# Changing a minibinder against a YCII-related domain-containing protein

The target was a YCII-related domain-containing protein from Hyphomicrobiales.

Target sequence: MPHFAAIGFDHPPHSMHLRDRHRPEHRRFVLDNVAPIRMTGAMRDAHGNQCGTIYVFEAGSEAEVWEWVRNEPFYVNGVYETMRVVEWSPAYNLLEKRDWPT

Starting binder sequence: SLSPKEALLKVALDAYKELFDKNGGKVNYDEFKKGVIARQKEAVKKHPDPEALKKLFDDYFKSGKLKDVFESLEHLGQ

Co-folded model of the target and the binder:
């Protein structure tokens, strides 16, 4: 099954105010819709502020990934200046917190 | 059908989500662990390989693995 990278870049210098406001809704959405996610995490600037988000999805198509993204509260509420979704070929991965499922 | 690991992690996710909803987004590990224990018997009973799933739960309770699962859920969507 294909993999896709979805990378959202906050408005410069960051969208931390919007992230803080919408984090509970975002967390609830991600917890409820976690199945296609194989990896995710926040990007951080030199000051430690969250300034973007990286997702890796397993999905049948780019369109399926965009359906997930366009309903996700950070995307919906304008956290990201840009969102890129591109197919991604896995090669090497050592970024596991122990025993979390793959 | 779910593997034993997938079944265990579904139980953990469900326990976490229930407490997340109940407590306004805040989840305590001890309550989470109790929620996993409370769900274990039915999950093991329903699984195609109950002995494998029970052994996996016992391993997770005895080791630090259940706490690692909790920590991952704590960071998900941060």
């Amino acid at each position: 099954m294909p993999h896709f990278a979805a990378i959202g870049f906050d408005h410069p210098p960051h969208s931390m105010h919007l992230r803080d406001r919408h984090r509970p809704e975002h967390r609830r959405f991600v917890l409820d819709n976690v199945a296609p996610i194989r990896m995710t995490g926040a990007m951080r600037d030199a000051h430690g502020n969250q300034c973007g988000t990286i997702y890796v999805f397993e999905a049948g198509s780019e369109a399926e990934v965009w359906e997930w993204v366009r309903n996700e509260p950070f995307y919906v509420n304008g956290v990201y200046e840009t969102m890129r979704v591109v197919e991604w070929s896995p090669a090497y991965n050592l970024l596991e917190k122990r025993d979390w499922p793959t | 059908s779910l593997s034993p690991k997938e079944a265990l992690l579904k139980v953990a996710l469900d326990a976490y989500k229930e407490l997340f909803d109940k407590n306004g987004g805040k989840v305590n590990y001890d309550e989470f662990k109790k929620g996993v224990i409370a769900r274990q018997k039915e999950a093991v009973k329903k699984h195609p390989d109950p002995e494998a799933l029970k052994k996996l739960f016992d391993d997770y309770f005895k080791s630090g693995k259940l706490k690692d699962v909790f920590e991952s859920l704590e960071h998900l969507g941060q």

All structures and binding outcomes described here were computed rather than measured.

## D to N at position 21, L to F at position 76

The starting binder served as the parent sequence. Its D21, in helix 1, formed a salt bridge with target R28, while L76, in the C-terminal tail, lay against target V30 and V34. The predicted call for this mutant was reduced binding, and it was dropped.

N21 kept only a hydrogen bond to R28, and F76 reached additionally to target L31 and W100. The extra nonpolar contact may not have repaid the lost charge pairing.

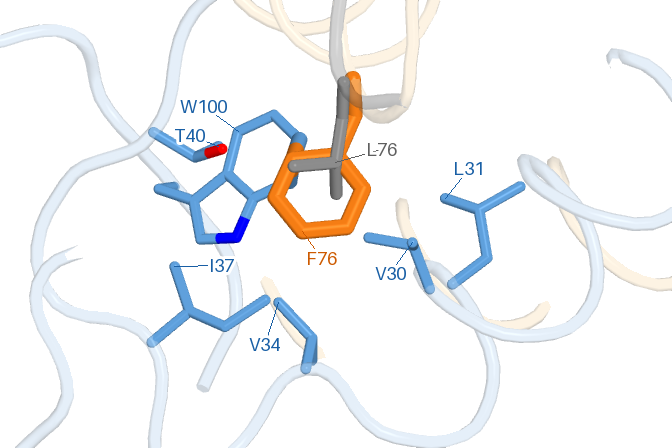
L to F at position 76 near target V30, L31, V34 and W100, with the old side chain gray, the new one orange and target residues blue. Here and below, any dashes link polar atoms that lie close in one sampled model; the description keeps to bonds found in a majority of the models.

## F to D at position 20, V to M at position 69, H to W at position 75

Binder F20, in helix 1, rested on target R27, R28 and L31. V69 and H75, in helix 4, had no consistent target contact. The model suggested far lower affinity, and the parent sequence stayed.

No reliable binding pose emerged. A small carboxylate probably could not replace a ring covering leucine and the nonpolar stems of arginines.

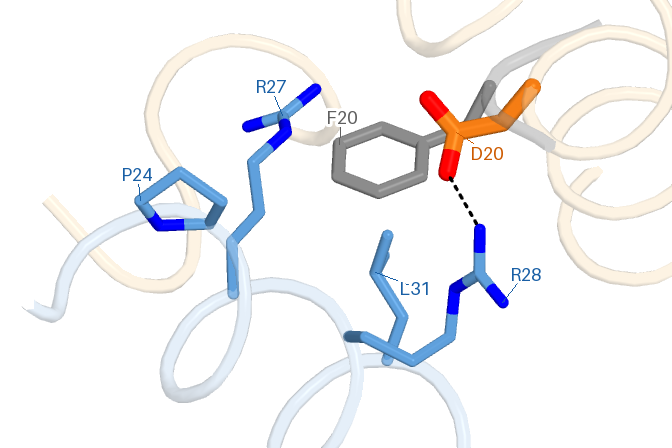
F to D at position 20, with target P24, R27, R28 and L31.

## G to A at position 25, S to Q at position 72, E to D at position 74

Binder loop residue G25 grazed target R27. In helix 4, S72 touched target W100, and the backbone of E74 hydrogen-bonded to R27. Grafting these changes onto the parent sequence improved its predicted grip, making this mutant the new parent.

Q72 now lay against target R98, while A25 and D74 preserved the earlier contacts. Glutamine's longer reach may have helped, although no change was tested alone.

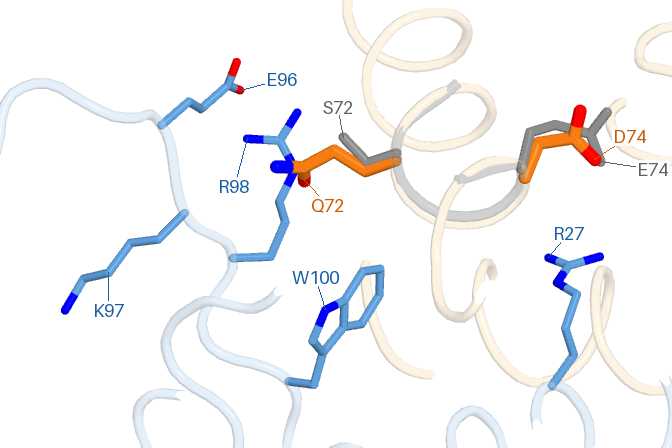
S to Q at position 72 and E to D at position 74, with target R27, R98 and W100.

## K to R at position 10, K to L at position 17, G to K at position 77

Binder K10 brushed target P101, and K17 lay on target L31 while forming a salt bridge with D32. G77, in the tail, skimmed target R23, H26 and R27. Predicted binding fell sharply, so the changes were discarded.

The complex could not be modelled with confidence. Leucine cannot pair with D32, and lysine at position 77 may have brought unwelcome bulk and positive charge near the target's arginines.

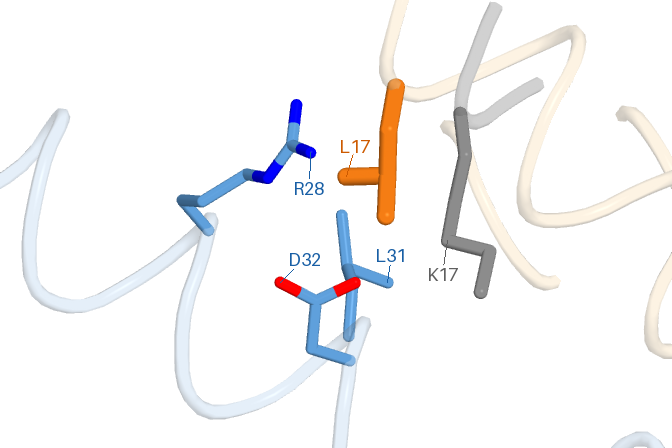
K to L at position 17, with target R28, L31 and D32.

## F to W at position 20, Q to H at position 72, Q to W at position 78

Binder F20 covered target R27, R28 and L31, and Q72 touched target R98. The terminal Q78 leaned on R27 and hydrogen-bonded through its backbone to target R23 and Q50. Modelled affinity ended far below that of the parent sequence, which was retained.

There was no dependable pose. The tryptophans may have been too large for the space around R27.

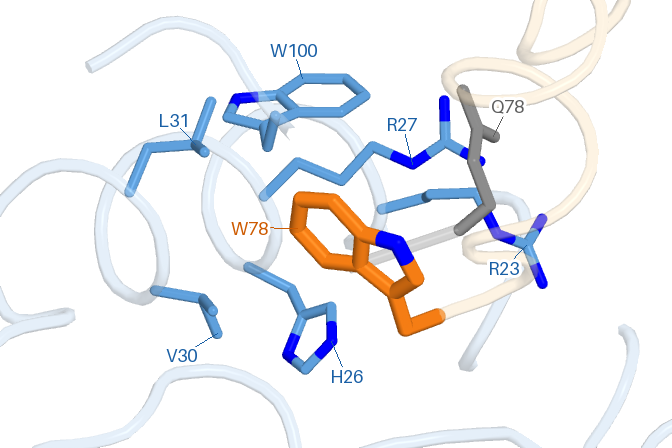
Q to W at position 78, with target R23, H26, R27 and V30.

## Y to E at position 16, G to Q at position 77

Binder Y16, in helix 1, hydrogen-bonded to target R27 and packed against L31. G77 lightly touched target R23, H26 and R27. These changes greatly loosened the predicted grip and were left behind.

The model found no convincing arrangement. Glutamate could in principle attract arginine, but it lacks tyrosine's reach and nonpolar face. Replacing glycine may also have constrained the tail.

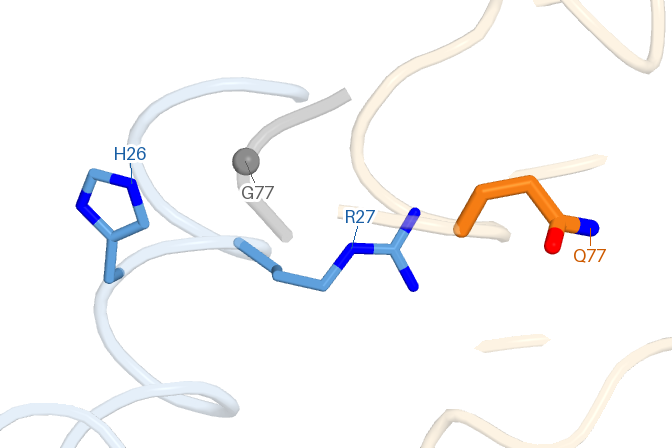
G to Q at position 77, laid onto the parent's pose, with target H26 and R27.

## K to N at position 17, F to H at position 20, A to G at position 25

Binder K17 paired with target D32 and shared target L31 with F20, which also covered R27 and R28. A25 only grazed R27. The prediction was much weaker binding, and the parent sequence stood.

The pose was uncertain. Asparagine removed the charge facing D32, and histidine offered a smaller, more polar ring, either of which could have weakened helix 1's hold.

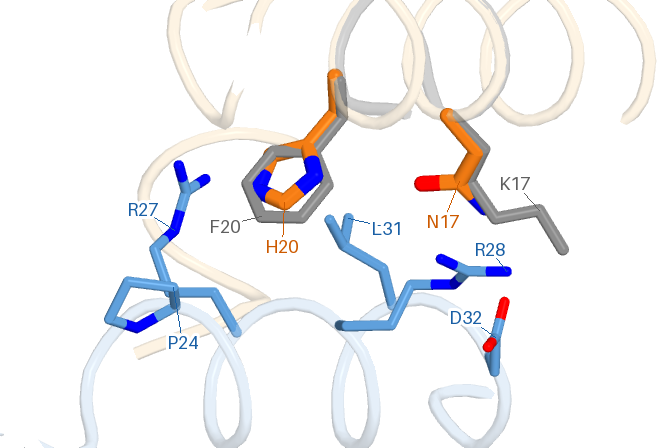
F to H at position 20 and K to N at position 17, laid onto the parent's pose, with target R27, R28, L31 and D32.

## E to R at position 6, L to I at position 76

Binder E6, early in helix 1, had a glancing contact with target P101, and L76 sat on target V30 and V34. The model put affinity lower than before, so neither change was kept.

I76 touched V30 and L31 but lost V34, perhaps because isoleucine branches closer to the backbone. R6 met target D99, and binder V69 met W100. However, binder K5 now lay near target R98, a potentially repulsive pairing.

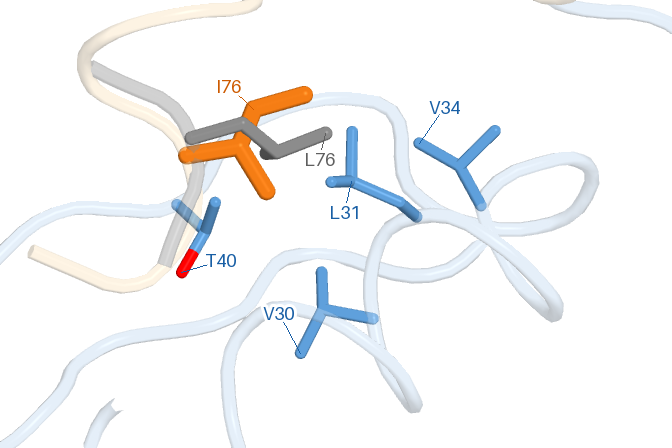
L to I at position 76, with target V30, L31, V34 and T40.

## L to I at position 9, K to R at position 17, D to K at position 21

Along helix 1, binder L9 touched target W100, K17 contacted target L31 and D32, and D21 paired with target R28. The computed grip became far looser, and the mutant was set aside.

No trustworthy pose was obtained. Positions 9 and 17 kept their general chemistry, so the likeliest culprit was the charge reversal at position 21, opposite an arginine.

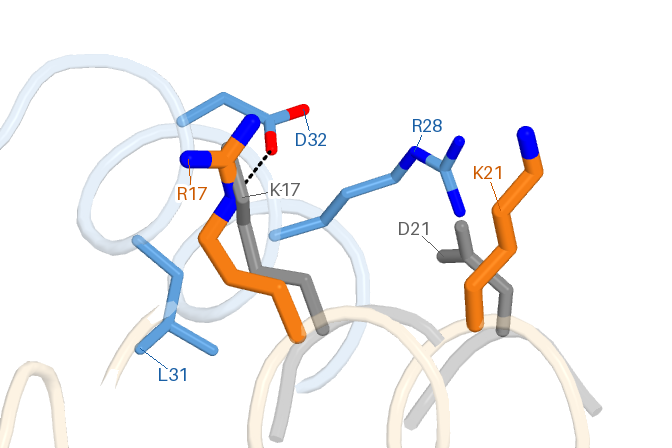
K to R at position 17 and D to K at position 21, with target R28, L31 and D32.

## K to I at position 10, F to T at position 20, L to K at position 73

Binder K10 brushed target P101, and F20 covered target R27, R28 and L31. In helix 4, L73 packed against target W100 while its backbone hydrogen-bonded to R27. The predicted call was a large loss of binding, leaving the parent sequence in place.

The binder had no well-defined placement. Threonine probably covered too little surface, and lysine put a charge where leucine had met an aromatic ring.

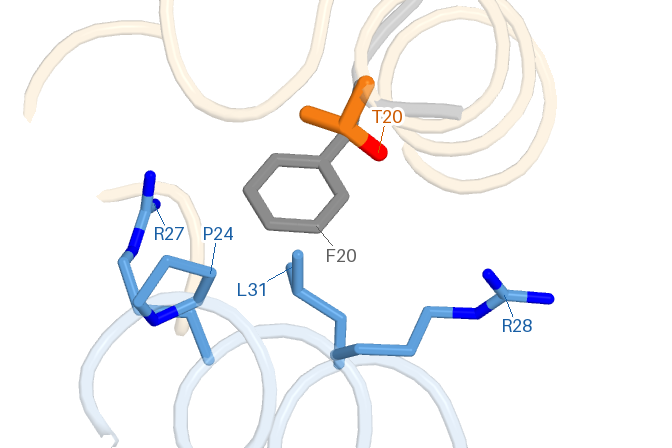
F to T at position 20, laid onto the parent's pose, with target P24, R27, R28 and L31.

## L to M at position 13, N to S at position 28, H to N at position 47

Binder L13, in helix 1, made only faint contact with target L31, V34 and W100. The binder's loop residues N28 and H47 had no lasting target contact. The model suggested higher affinity, and this mutant became the parent sequence.

M13 settled against L31 and W100, and binder K17 gained packing against target R28 and D32. Flexible methionine plausibly filled the space better, though the loop changes could have contributed indirectly.

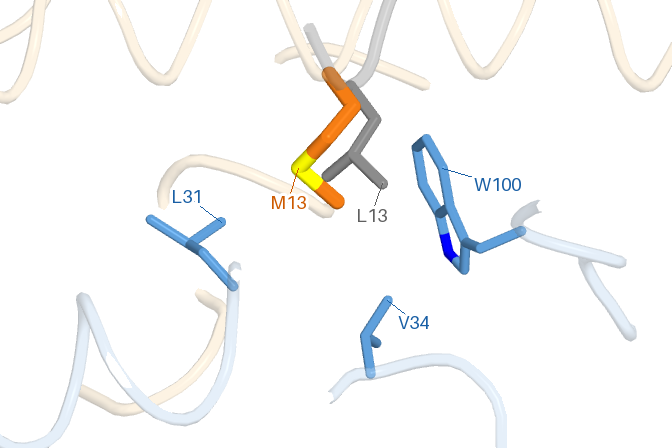
L to M at position 13, with target L31, V34 and W100.

## E to R at position 6, L to A at position 9

Binder E6 skimmed target D99 and P101, and L9 rested on target W100. Making these changes loosened the predicted grip, so they were not carried forward.

R6 hydrogen-bonded to the backbone of target T102, A9 touched W100 and P101, and binder A12 met W100. Binder K5 and D68 gained salt bridges to target D99 and R98, respectively, while Q72 lost a hydrogen bond to R98. These contacts did not readily explain the decline, although alanine buries less surface than leucine.

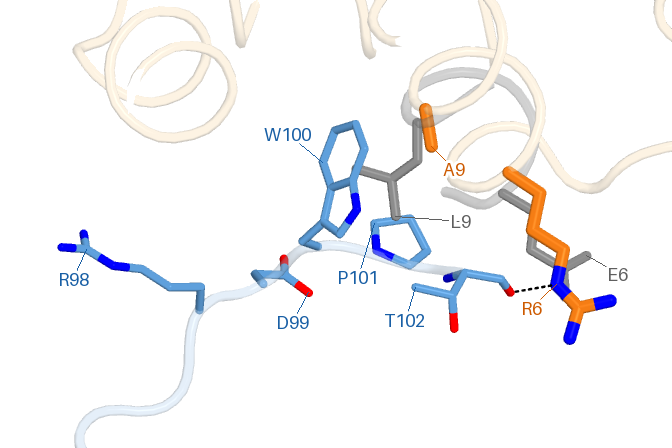
L to A at position 9 and E to R at position 6, with target D99, W100, P101 and T102.

## L to F at position 9, Y to H at position 16, F to M at position 20

Binder L9 lay on target W100, Y16 contacted target R27 and L31, and F20 spanned target P24, R27, R28 and L31. Binding was predicted to be much poorer, and the parent sequence was kept.

No credible pose resulted. Shrinking one ring and removing its neighbor may have undone the packing around R27 and L31, while the effect at position 9 could not be separated.

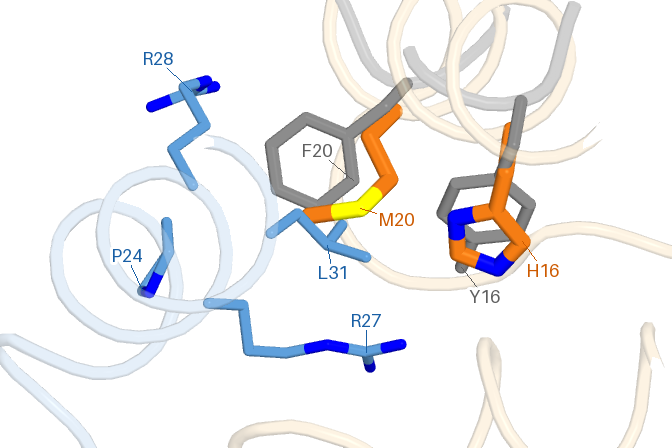
F to M at position 20 and Y to H at position 16, with target P24, R27, R28 and L31.

## L to Q at position 9, F to L at position 20, G to S at position 77

Binder L9 touched target W100, F20 covered target P24, R27, R28 and L31, and the backbone of G77 hydrogen-bonded to target H26. Modelled affinity came out far lower, and the mutant was dropped.

Q9 merely grazed W100, and L20 lost P24 and L31. S77 hydrogen-bonded to R27, but the backbones of binder L73 and L76 no longer did, and Q72 lost its hydrogen bond to target R98. Gains elsewhere, including a salt bridge from binder K5 to target D99, apparently could not compensate.

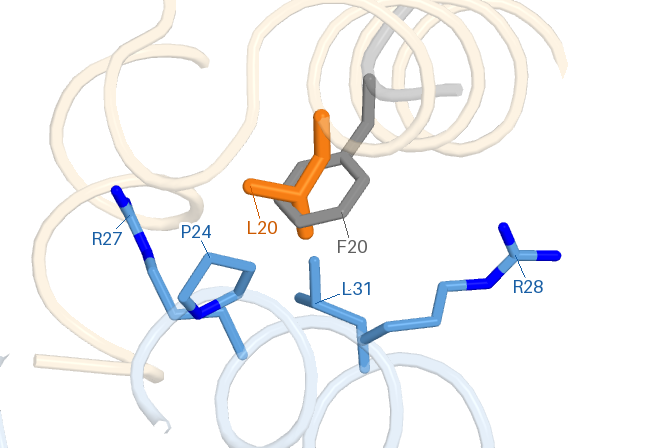
F to L at position 20, with target P24, R27, R28 and L31.

## K to V at position 10, Y to R at position 16, L to F at position 76

Binder K10 lay against target P101, Y16 engaged target R27 and L31, and L76 rested on target V30 and V34. The predicted grip weakened greatly, so the parent sequence remained.

The model gave no reliable complex. Arginine at position 16 may have repelled R27, and F76 had already appeared in a mutant with weaker predicted binding.

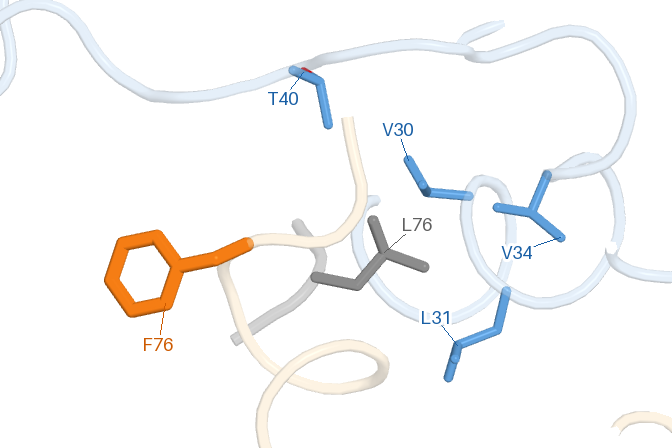
L to F at position 76, laid onto the parent's pose, with target V30, L31, V34 and T40.

## L to F at position 9, H to R at position 75

Binder L9 packed against target W100, and H75 brushed target R27. The predicted call was enhanced binding, and this mutant became the parent sequence.

F9 covered both W100 and P101, whereas R75 still only brushed R27. Binder K5 gained a salt bridge and Y60 a hydrogen bond to target D99, although M13 lost W100 and Q72 lost its hydrogen bond to R98. An aromatic ring plausibly suited the tryptophan and proline. If so, the earlier mutant carrying F9 probably suffered from its changes at positions 16 and 20.

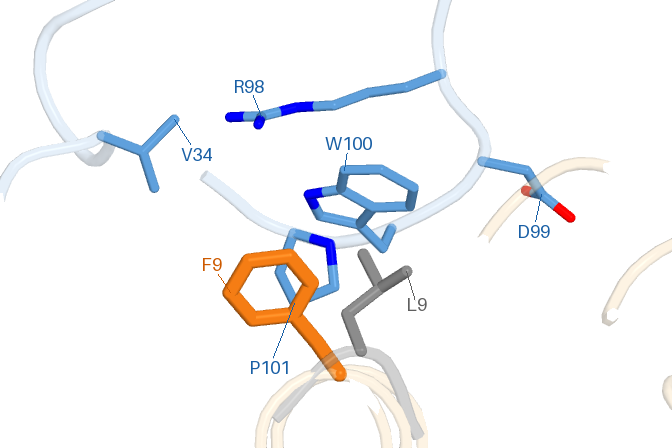
L to F at position 9, with target D99, W100 and P101.

## K to M at position 5, F to L at position 9, L to E at position 73

Binder K5 paired with target D99, F9 covered target W100 and P101, and L73 touched W100 and bonded to R27 through its backbone. The model suggested far lower affinity, and the changes were discarded.

No pose was convincing. Earlier parents had tolerated L9, so the lost salt bridge and the carboxylate beside W100 were likelier causes.

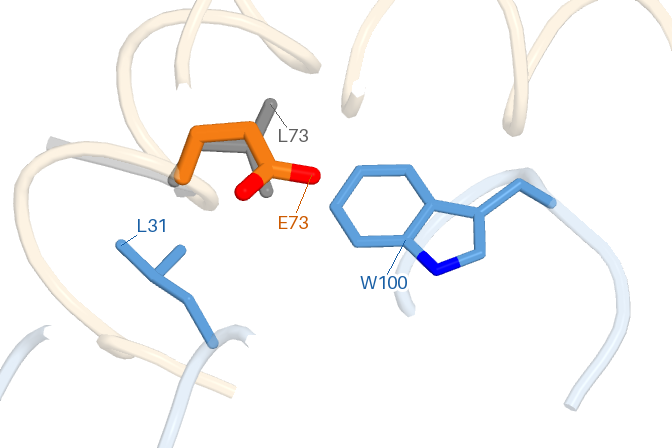
L to E at position 73, laid onto the parent's pose, with target L31 and W100.

## What the predictions favored

The best design carried F9, M13, A25, S28, N47, Q72, D74 and R75. It was predicted to bind far better than the starting binder, with a confidently modelled interface.

Final binder sequence: SLSPKEALFKVAMDAYKELFDKNGAKVSYDEFKKGVIARQKEAVKKNPDPEALKKLFDDYFKSGKLKDVFEQLDRLGQ

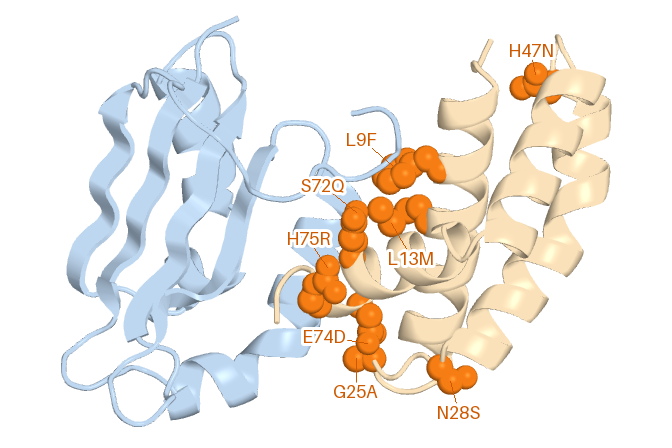
The final complex, with the target pale blue, the binder pale orange and side chains that differ from the start as orange spheres.

Because changes always came in groups, the preferences at individual positions remained inferences. Around target R27 and L31, the predictions favored binder Y16 and F20, with flexible, nonpolar M13 alongside. Every mutant replacing either ring was predicted to bind far worse.

Around target W100 and P101, they favored aromatic F9 and nonpolar L73, with Q72 reaching to target R98. At the edges they favored complementary charges: binder K5 with target D99, K17 with D32, and D21 with R28.

At the binder's C-terminal end, the backbones of L73, D74 and L76 held target R27, and that of Q78 held R23 and Q50. Glycine at position 77 and leucine at position 76, against target V30, L31 and V34, appeared to suit this arrangement. The predictions argued for avoiding extra bulk in this tail, charge at position 73, arginine at position 6 and the loss of any of those salt bridges.